Step-by-step mutations in a minibinder against a single cache domain-containing protein

The target is a single cache domain-containing protein from Bacillota, and the binder is a 67-residue minibinder.

Target sequence: MKDELVDSTYLRLKACATSVEQYFTWDIREDILEKDDISYQFIDSLQDEHIEQTLFMEDERFITSIVDKDGNRAEGTKADPQIWETVRAGNDYETDGVEIQGEEYYVYYMPVCSDDGEILGMAFAGERESIVQDAISDMLRSLVLRSVKRMQPATRK

Starting binder sequence: MKEERRKFKKAFLEFQQIASKYFSENSEPNPKIFLSYLSAVLELLEDGYTEEAYELIKEAIEELKER

Computed backbone of the complex, before any changes:
Amino acid sequence: MKDELVDSTYLRLKACATSVEQYFTWDIREDILEKDDISYQFIDSLQDEHIEQTLFMEDERFITSIVDKDGNRAEGTKADPQIWETVRAGNDYETDGVEIQGEEYYVYYMPVCSDDGEILGMAFAGERESIVQDAISDMLRSLVLRSVKRMQPATRK
Amino acid sequence: MKEERRKFKKAFLEFQQIASKYFSENSEPNPKIFLSYLSAVLELLEDGYTEEAYELIKEAIEELKER
């Protein structure tokens, strides 16, 4: 049950990261990537779902929904070197416990490629671990409550 | 080219917003439906079939609205 919710989280994050890659495909292919209003509307589009999204150029956050403690976008900050090393080799990267701006995340990264297949950066989606763990705890509480109700003997006055 | 880029980006933003609503409102969402559409879109874009990718996004929007 816990593993099934975590697996579902990674599948959702993969879907979101793939969407980030696809959204910017034209700009990447034409080498005209810019920080414009419609790009930010897109990158912020899953905030109500507690999903952060980022387009990296190489290891550097270029367009991101993640903000620092002052509310400024964490653009110009870098991913952990091991993540970029994995992704620049052509591999997706998913894990938990990644610290970004003081919060820990479940994360999914994937390569972002030119027309020629050159890996130029990464597409990212992440969800704070506290959100995922709260959802797991809520599910387990509901399951325990149902189990306790089934085990209680009927009582009458 | 510039108008085609705007058209594609606007459609894809709408697609993601509808997908977000689907995940938010569905107690057991199926991300594989979302991933299969994105995989097909990626394949079309990689092959240079930009208009076909746009049309597939529109189809995906209609499909997710029905779920």

No laboratory measurement backs any structure or binding outcome described here; all of them are computed predictions.

1. Introducing R5N/K9R/L42Y into the binder is predicted to keep its affinity for the target about the same. Positions 5 and 9 lie on the binder's first helix and position 42 on its second. R5N removes a positive charge, K9R keeps one, and L42Y swaps a nonpolar side chain for a larger aromatic one with a hydroxyl. The model does not settle on a trustworthy placement for the binder before or after the change, so there are no contacts from which to explain the result. The starting design remains the baseline.

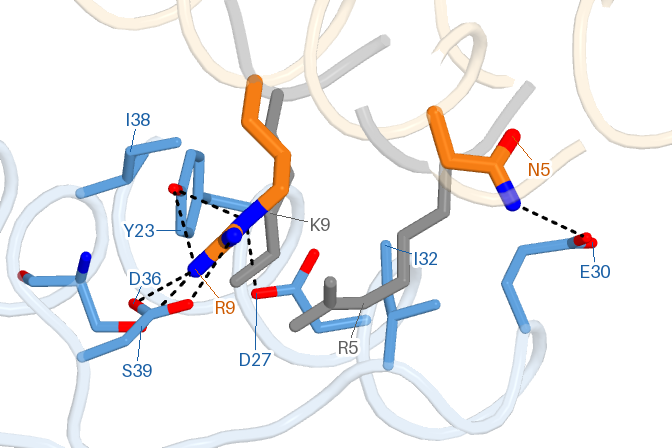
Close-up of K9R and R5N, with the old side chains in gray, the new ones in orange and the target's Tyr23, Asp27, Glu30, Ile32, Asp36, Ile38 and Ser39 in blue. Each close-up shows one of several predicted models, with close polar atoms joined by dashes; the discussion ignores those that don't recur across predictions.

2. The L13I/S20V/F23M variant shows improved predicted binding to the target. All three positions are on the binder's first helix. The baseline has no reliable pose, but the variant does: Ile13 sits against the target's Gln41 and Phe42, Val20 against its Leu46 and Glu49, and Met23 against its Arg12. A likely contributor is the extra nonpolar surface that valine brings in place of serine beside Leu46. The three mutations arrive together, so none can be credited alone. All three are carried forward in the new baseline.

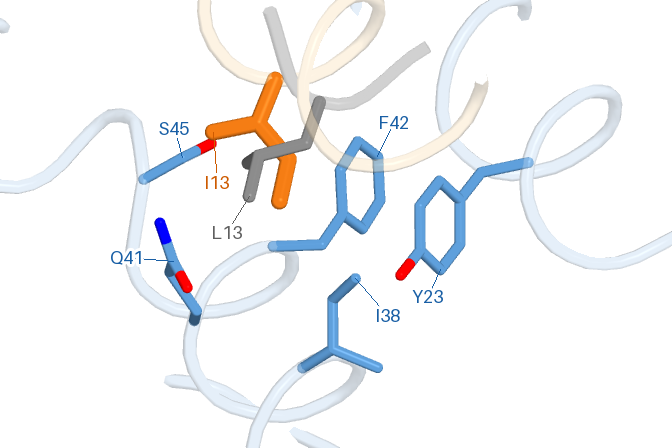
Close-up of L13I, with the target's Tyr23, Ile38, Gln41, Phe42 and Ser45 drawn.

3. In the R5Q/I13L/P29S variant, the interaction with the target is predicted to be preserved, at about the baseline's level. Arg5 of the binder lies against the target's Trp26 and forms a salt bridge with its Glu30. Gln5 keeps the first contact but, being uncharged, cannot make the second. Leu13 covers the same Gln41 and Phe42 as Ile13 did. In the loop after the first helix, Pro29 makes only a slight contact with the target's Ser8, and Ser29 makes no lasting one. Elsewhere, the binder's Leu35 gains contact with the target's Lys14, while Gln17 loses a hydrogen bond to the backbone of Ser45 and Glu46 loses its salt bridge with Arg29. These losses would suggest a weaker complex, so the contacts do not explain the level result. The baseline stays as it was.

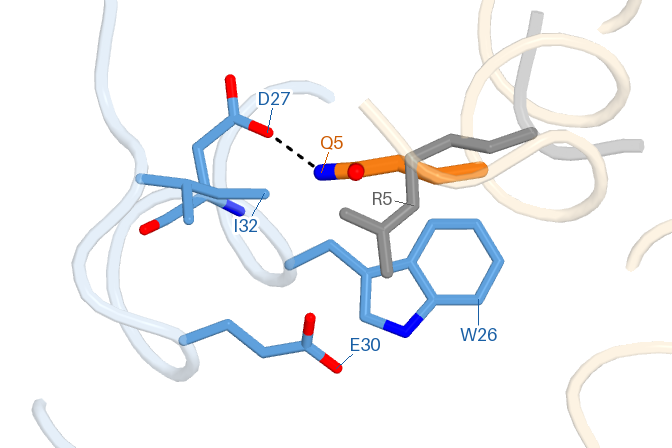
Close-up of R5Q, with the target's Trp26, Asp27, Glu30 and Ile32 drawn.

4. Let's talk about Q16M/V20E/K21H. It is expected to hurt binding to the target. In the baseline, the binder's Gln16 hydrogen-bonds to the target's Ser19, Ser45 and Gln53 and rests on Ser19, Phe42 and Leu46. Val20 covers Leu46 and Glu49, and Lys21 lightly meets Glu49. With all three replaced, the model no longer places the binder reliably, so the new contacts cannot be read. One plausible factor is that glutamate puts a negative charge where a nonpolar side chain had faced Leu46 and the acidic Glu49. The separate effects of the three changes remain unknown. None is kept.

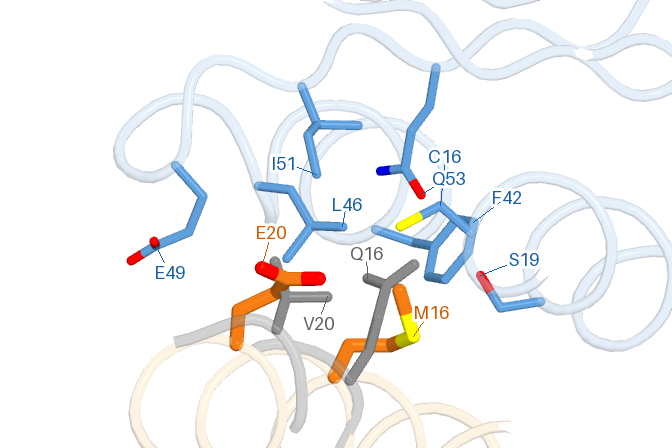
Close-up of Q16M and V20E, with the target's Cys16, Ser19, Phe42, Leu46, Glu49, Ile51 and Gln53 drawn.

5. Introducing E46N into the binder is predicted to raise its affinity for the target. Position 46 is on the second helix, where Glu46 forms a salt bridge with the target's Arg29. Asn46 is neutral and hydrogen-bonds to the same arginine instead. The binder's Leu38, on the same helix, also gains contact with the target's Ala15. Charge alone would favor the glutamate, so the exchange at Arg29 does not obviously account for the gain. Because this mutation is made alone, however, the improvement belongs to it. Asn46 joins the baseline.

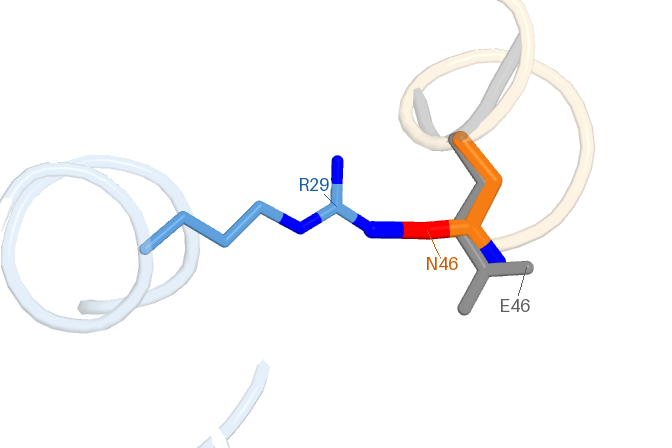
Close-up of E46N, with the target's Arg29 drawn.

6. The K9R/K21L/F34H/L35K variant shows greatly reduced predicted binding to the target. Lys9 of the baseline binder lies against the target's Tyr23 and Trp26 and forms a salt bridge with Asp27, while Lys21 makes slight contact with Glu49. On the second helix, Phe34 covers Ala15 and Leu35 covers Leu11 and Ala15. After the change, the model finds no dependable pose. The likeliest reason is that histidine and lysine are too polar to replace two nonpolar side chains beside Leu11 and Ala15, although the test does not separate them from K9R and K21L. The baseline is unchanged.

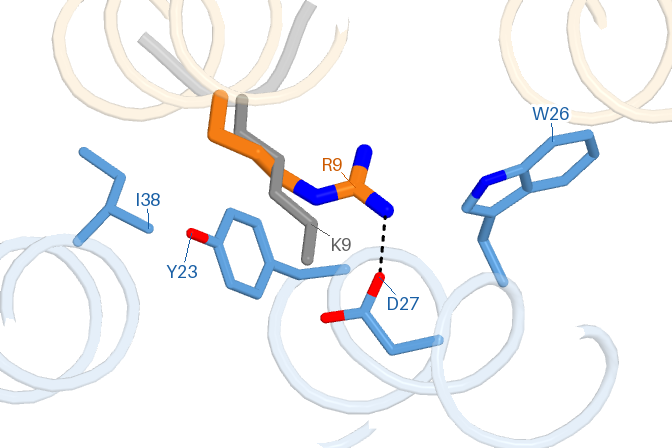
Close-up of K9R, with the target's Tyr23, Trp26, Asp27 and Ile38 drawn.

7. In the L42N variant, the interaction with the target is predicted to be strengthened, and by a large margin. Leu42, on the binder's second helix, rests on the target's Gln22. Asn42 is smaller and makes only light contact with Glu21 and Gln22. Both of those target residues are polar, so a polar side chain may suit the spot better than leucine. Still, the contact shrinks rather than grows, and it does not account for the size of the gain. The mutation is made alone, so the effect is its own. Asn42 enters the baseline.

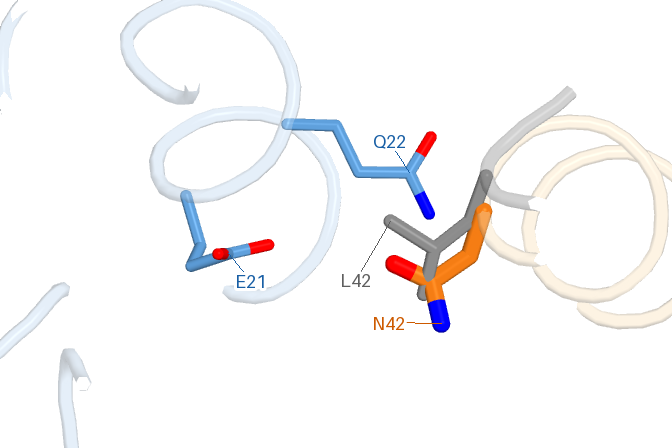
Close-up of L42N, with the target's Glu21 and Gln22 drawn.

8. Let's talk about E28D. It isn't expected to change binding to the target noticeably. Position 28 is in the loop between the binder's first two helices, and neither Glu28 nor Asp28 makes a lasting contact with the target. The mutation shortens the side chain and keeps its negative charge, so a neutral result is unsurprising. The baseline keeps Glu28.

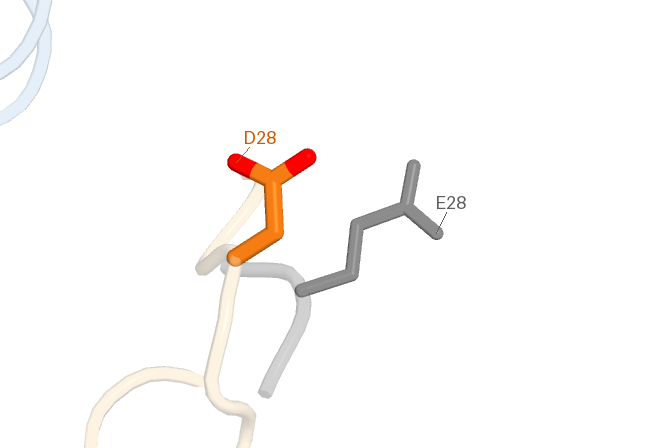
Close-up of E28D, with no target residue near enough to be drawn.

9. Introducing F8Q/F34Y/L38Y into the binder is predicted to lower its affinity for the target sharply. Phe8, on the first helix, lies against the target's Trp26, and Gln8 finds no lasting partner. Tyr34 still covers Ala15, as Phe34 did. Leu38 contacts Ala15, Thr18, Ser19 and Gln22 and hydrogen-bonds to Gln22 through its backbone, whereas Tyr38 keeps only Ser19. Contact with Trp26 is also lost from the binder's Lys9 and Leu45, and Arg5 loses its salt bridge with Glu30. New contacts to Asp37 from Arg6, and to Ile38 from Lys9 and Ile13, evidently do not compensate. Losing an aromatic side chain beside Trp26 probably contributes, but its share cannot be separated from that of L38Y. The baseline stands.

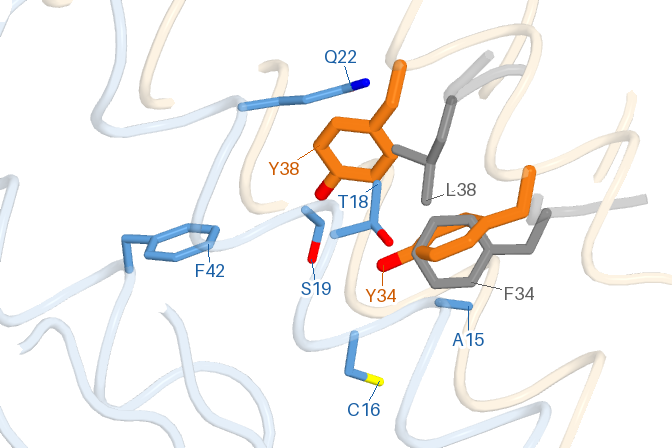
Close-up of L38Y and F34Y, with the target's Ala15, Cys16, Thr18, Ser19, Gln22 and Phe42 drawn.

10. The F12Y/K21E/T50E variant shows essentially unchanged predicted binding to the target. Phe12, on the first helix, touches the target's Ser19, Tyr23 and Phe42. Tyr12 keeps all three and adds Gln22, with a hydrogen bond that its hydroxyl makes possible. Glu21 meets Glu49 as lightly as Lys21 did. Thr50, on the third helix, rests on Trp26, and Glu50 adds a hydrogen bond there. Against these gains, the binder's Lys9 loses Trp26, Gln16 loses its packing on Ser19, and Leu38 loses its packing on Gln22. Gains and losses may simply offset each other. None of the three is carried forward.

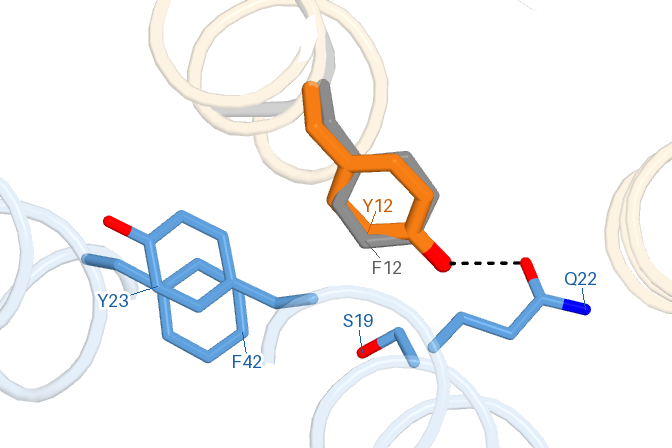
Close-up of F12Y, with the target's Ser19, Gln22, Tyr23 and Phe42 drawn.

11. In the S24F variant, the interaction with the target is predicted to be weakened. Ser24, near the end of the binder's first helix, hydrogen-bonds to the target's Glu49. Phe24 cannot do so through its side chain, and lies against Glu49 and Ile51 instead. Elsewhere, Gln16 loses its packing on Ser19 and Leu38 its contact with Ala15, while Lys32 gains contact with Leu11. The missing hydrogen bond may be part of the cost. In this background, with nothing else changed, phenylalanine is not favored, and the baseline keeps Ser24.

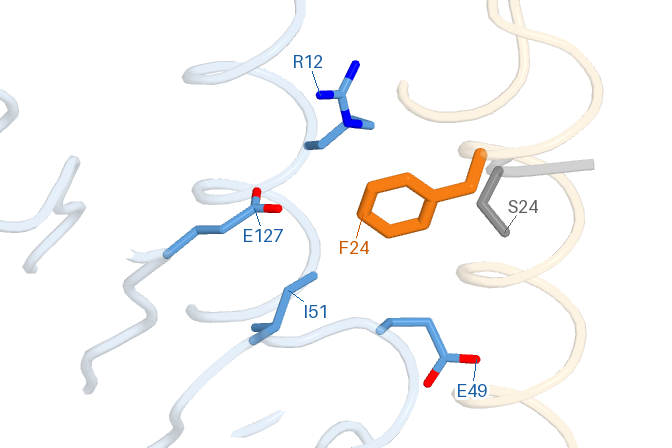
Close-up of S24F, with the target's Arg12, Glu49, Ile51 and Glu127 drawn.

12. Let's talk about Q16T. It isn't expected to change binding to the target much. Gln16 hydrogen-bonds to the target's Ser19, Ser45 and Gln53 and rests on Ser19, Phe42 and Leu46. The shorter Thr16 makes none of those hydrogen bonds and only grazes Ser19, Phe42, Ser45 and Leu46. Such a loss would normally suggest weaker binding, so the contacts do not explain the neutral prediction. Gln16 stays in the baseline.

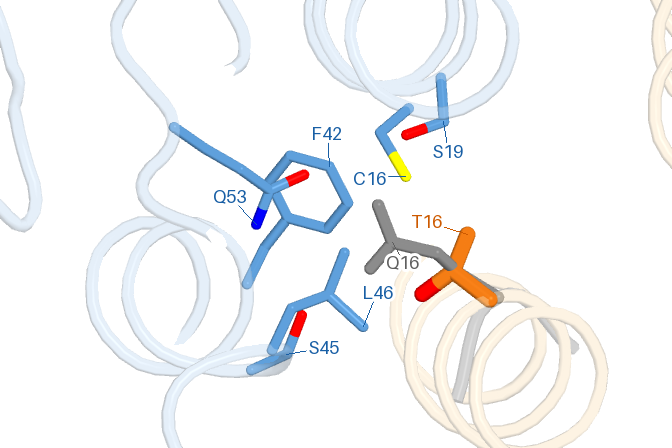
Close-up of Q16T, with the target's Cys16, Ser19, Phe42, Ser45, Leu46 and Gln53 drawn.

13. Introducing V20Q into the binder is predicted to lower its affinity for the target. Val20 covers the target's Leu46 and Glu49. Gln20 keeps Leu46 and reaches Cys16, but loses Glu49, and the neighboring Gln16 no longer rests on Ser19. The probable reason is that a polar amide is a poorer match than valine for nonpolar Leu46. This mutation is made alone, so it shows more directly than step 4 that polarity is disfavored here. Val20 is retained.

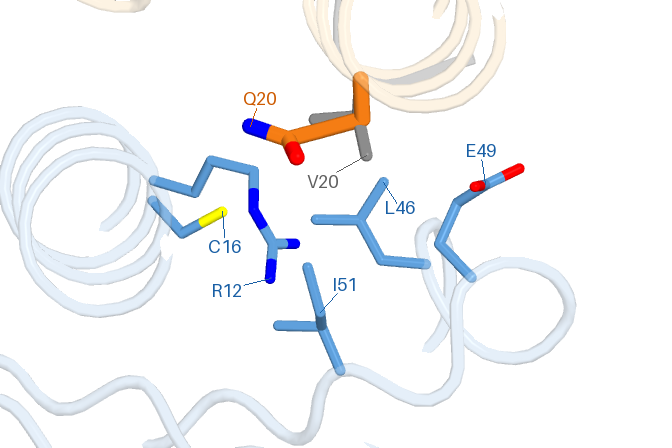
Close-up of V20Q, with the target's Arg12, Cys16, Leu46, Glu49 and Ile51 drawn.

14. The F12Y/S24F/E28D/L45I variant shows improved predicted binding to the target. Tyr12 again adds Gln22, with a hydrogen bond, to Ser19, Tyr23 and Phe42. Phe24 gives up serine's hydrogen bond to Glu49 but now covers Arg12 as well as Glu49 and Ile51. Asp28 still touches nothing lastingly, and Ile45, on the second helix, covers Thr25 as well as Trp26. The binder's Ile13 gains Ile38, Asn30 gains Leu11, and the backbone of Pro29 hydrogen-bonds to Ser8. Lys9 loses Trp26, Gln16 loses its packing on Ser19, and Leu38 loses its packing on Gln22. The broader contact around positions 24 and 45 may help, but S24F was unfavorable alone, and no single mutation can claim the gain. All four enter the new baseline.

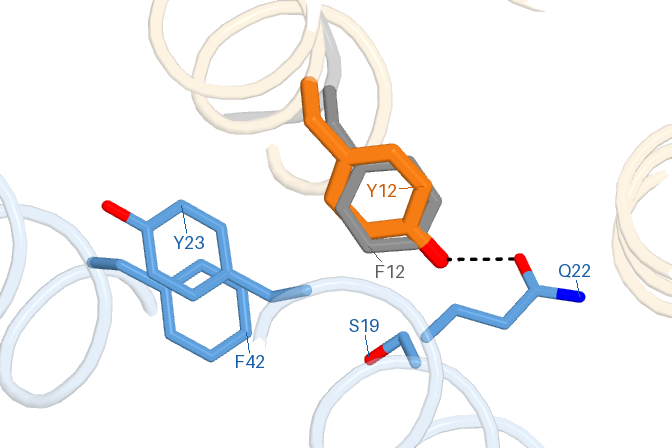
Close-up of F12Y, with the target's Ser19, Gln22, Tyr23 and Phe42 drawn.

15. In the Q17R variant, the interaction with the target is predicted to be weakened. Gln17, on the first helix, rests on the target's Ser45 and hydrogen-bonds to its backbone. Arg17 keeps both contacts and adds a salt bridge with Asp48, as its positive charge allows. Yet the binder's Arg5 loses Trp26, Ile13 loses Ile38 and Asn30 loses Leu11, with new contacts only from Arg5 to Ile32 and from Lys9 to Ile38. The local gain may be outweighed by these losses elsewhere. The baseline keeps Gln17.

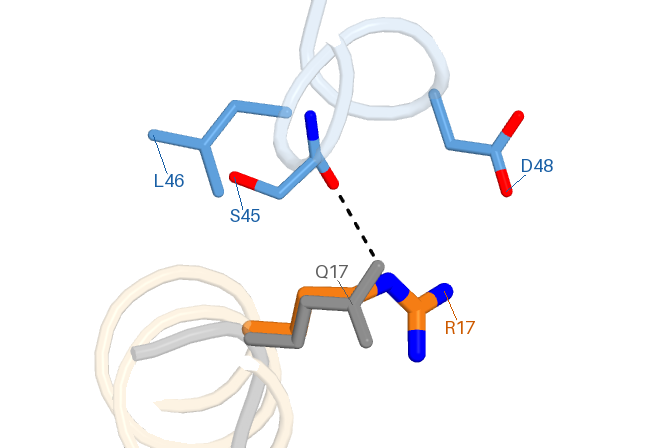
Close-up of Q17R, with the target's Ser45, Leu46 and Asp48 drawn.

16. Let's talk about Q16T, now in the newer baseline. It is expected to hurt binding to the target badly. Gln16 hydrogen-bonds to the target's Ser19, Ser45 and Gln53 and rests on Phe42 and Leu46, while Thr16 keeps only Leu46. Leu38 also loses Ala15, Asn30 loses Leu11 and Ile45 loses Thr25. New contacts from Arg6 to Asp37, Lys9 to Ile38 and Tyr12 to the backbone of Ser19 do not make up for this. Threonine is probably too short to replace glutamine's polar contacts. Why the same mutation was neutral in step 12 is unclear, though the surrounding binder sequence has changed since then. Gln16 remains.

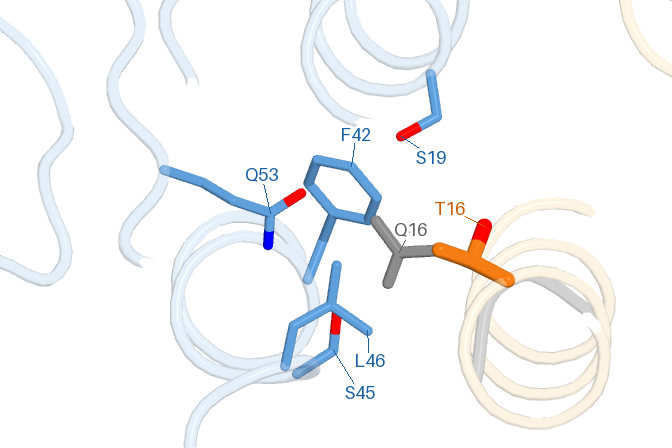
Close-up of Q16T, with the target's Ser19, Phe42, Ser45, Leu46 and Gln53 drawn.

The best design is therefore the baseline set in step 14, predicted to bind far better than the starting design. It carries F12Y, L13I, S20V, F23M, S24F, E28D, L42N, L45I and E46N.

Final binder sequence: MKEERRKFKKAYIEFQQIAVKYMFENSDPNPKIFLSYLSAVNELINDGYTEEAYELIKEAIEELKER

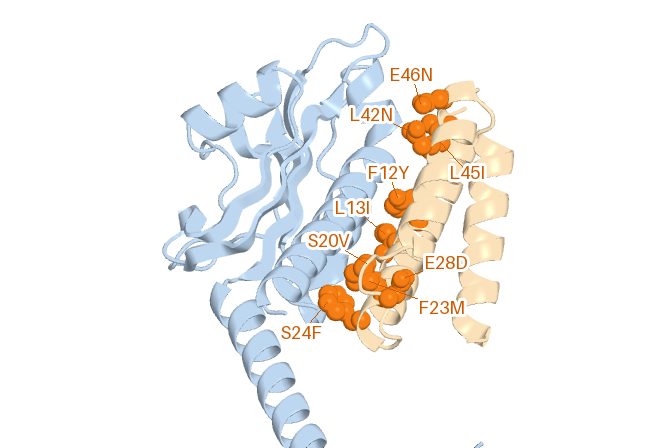
The whole final complex, with the target in pale blue, the binder in pale orange and the side chains that differ from the start as orange spheres.

What this target wants, as far as the predictions go, is a first helix that combines nonpolar and polar contacts. Position 20 favors a nonpolar side chain such as valine over Leu46, and both glutamine and glutamate fare worse there. Position 16 favors glutamine, which reaches Ser19, Ser45 and Gln53; threonine ranges from neutral to very harmful depending on the background. Position 17 favors glutamine over arginine, despite the extra salt bridge. An aromatic residue suits position 12, and tyrosine adds a hydrogen bond to Gln22. At position 24, phenylalanine is favored only alongside other changes.

On the second helix, the predictions favor asparagine at 42 and 46, the two gains that belong to single mutations. Nonpolar side chains at 34, 35 and 38 cover the region around Ala15, and Phe8 covers Trp26. Replacing these residues with more polar ones went with large predicted losses, though always in groups, so their individual weights are uncertain. Arg5 and Lys9 place positive charge near the target's acidic Glu30 and Asp27, but no test isolates its value. The main things to avoid are polar groups over Leu46 and judging a mutation by one new contact while ignoring those lost elsewhere.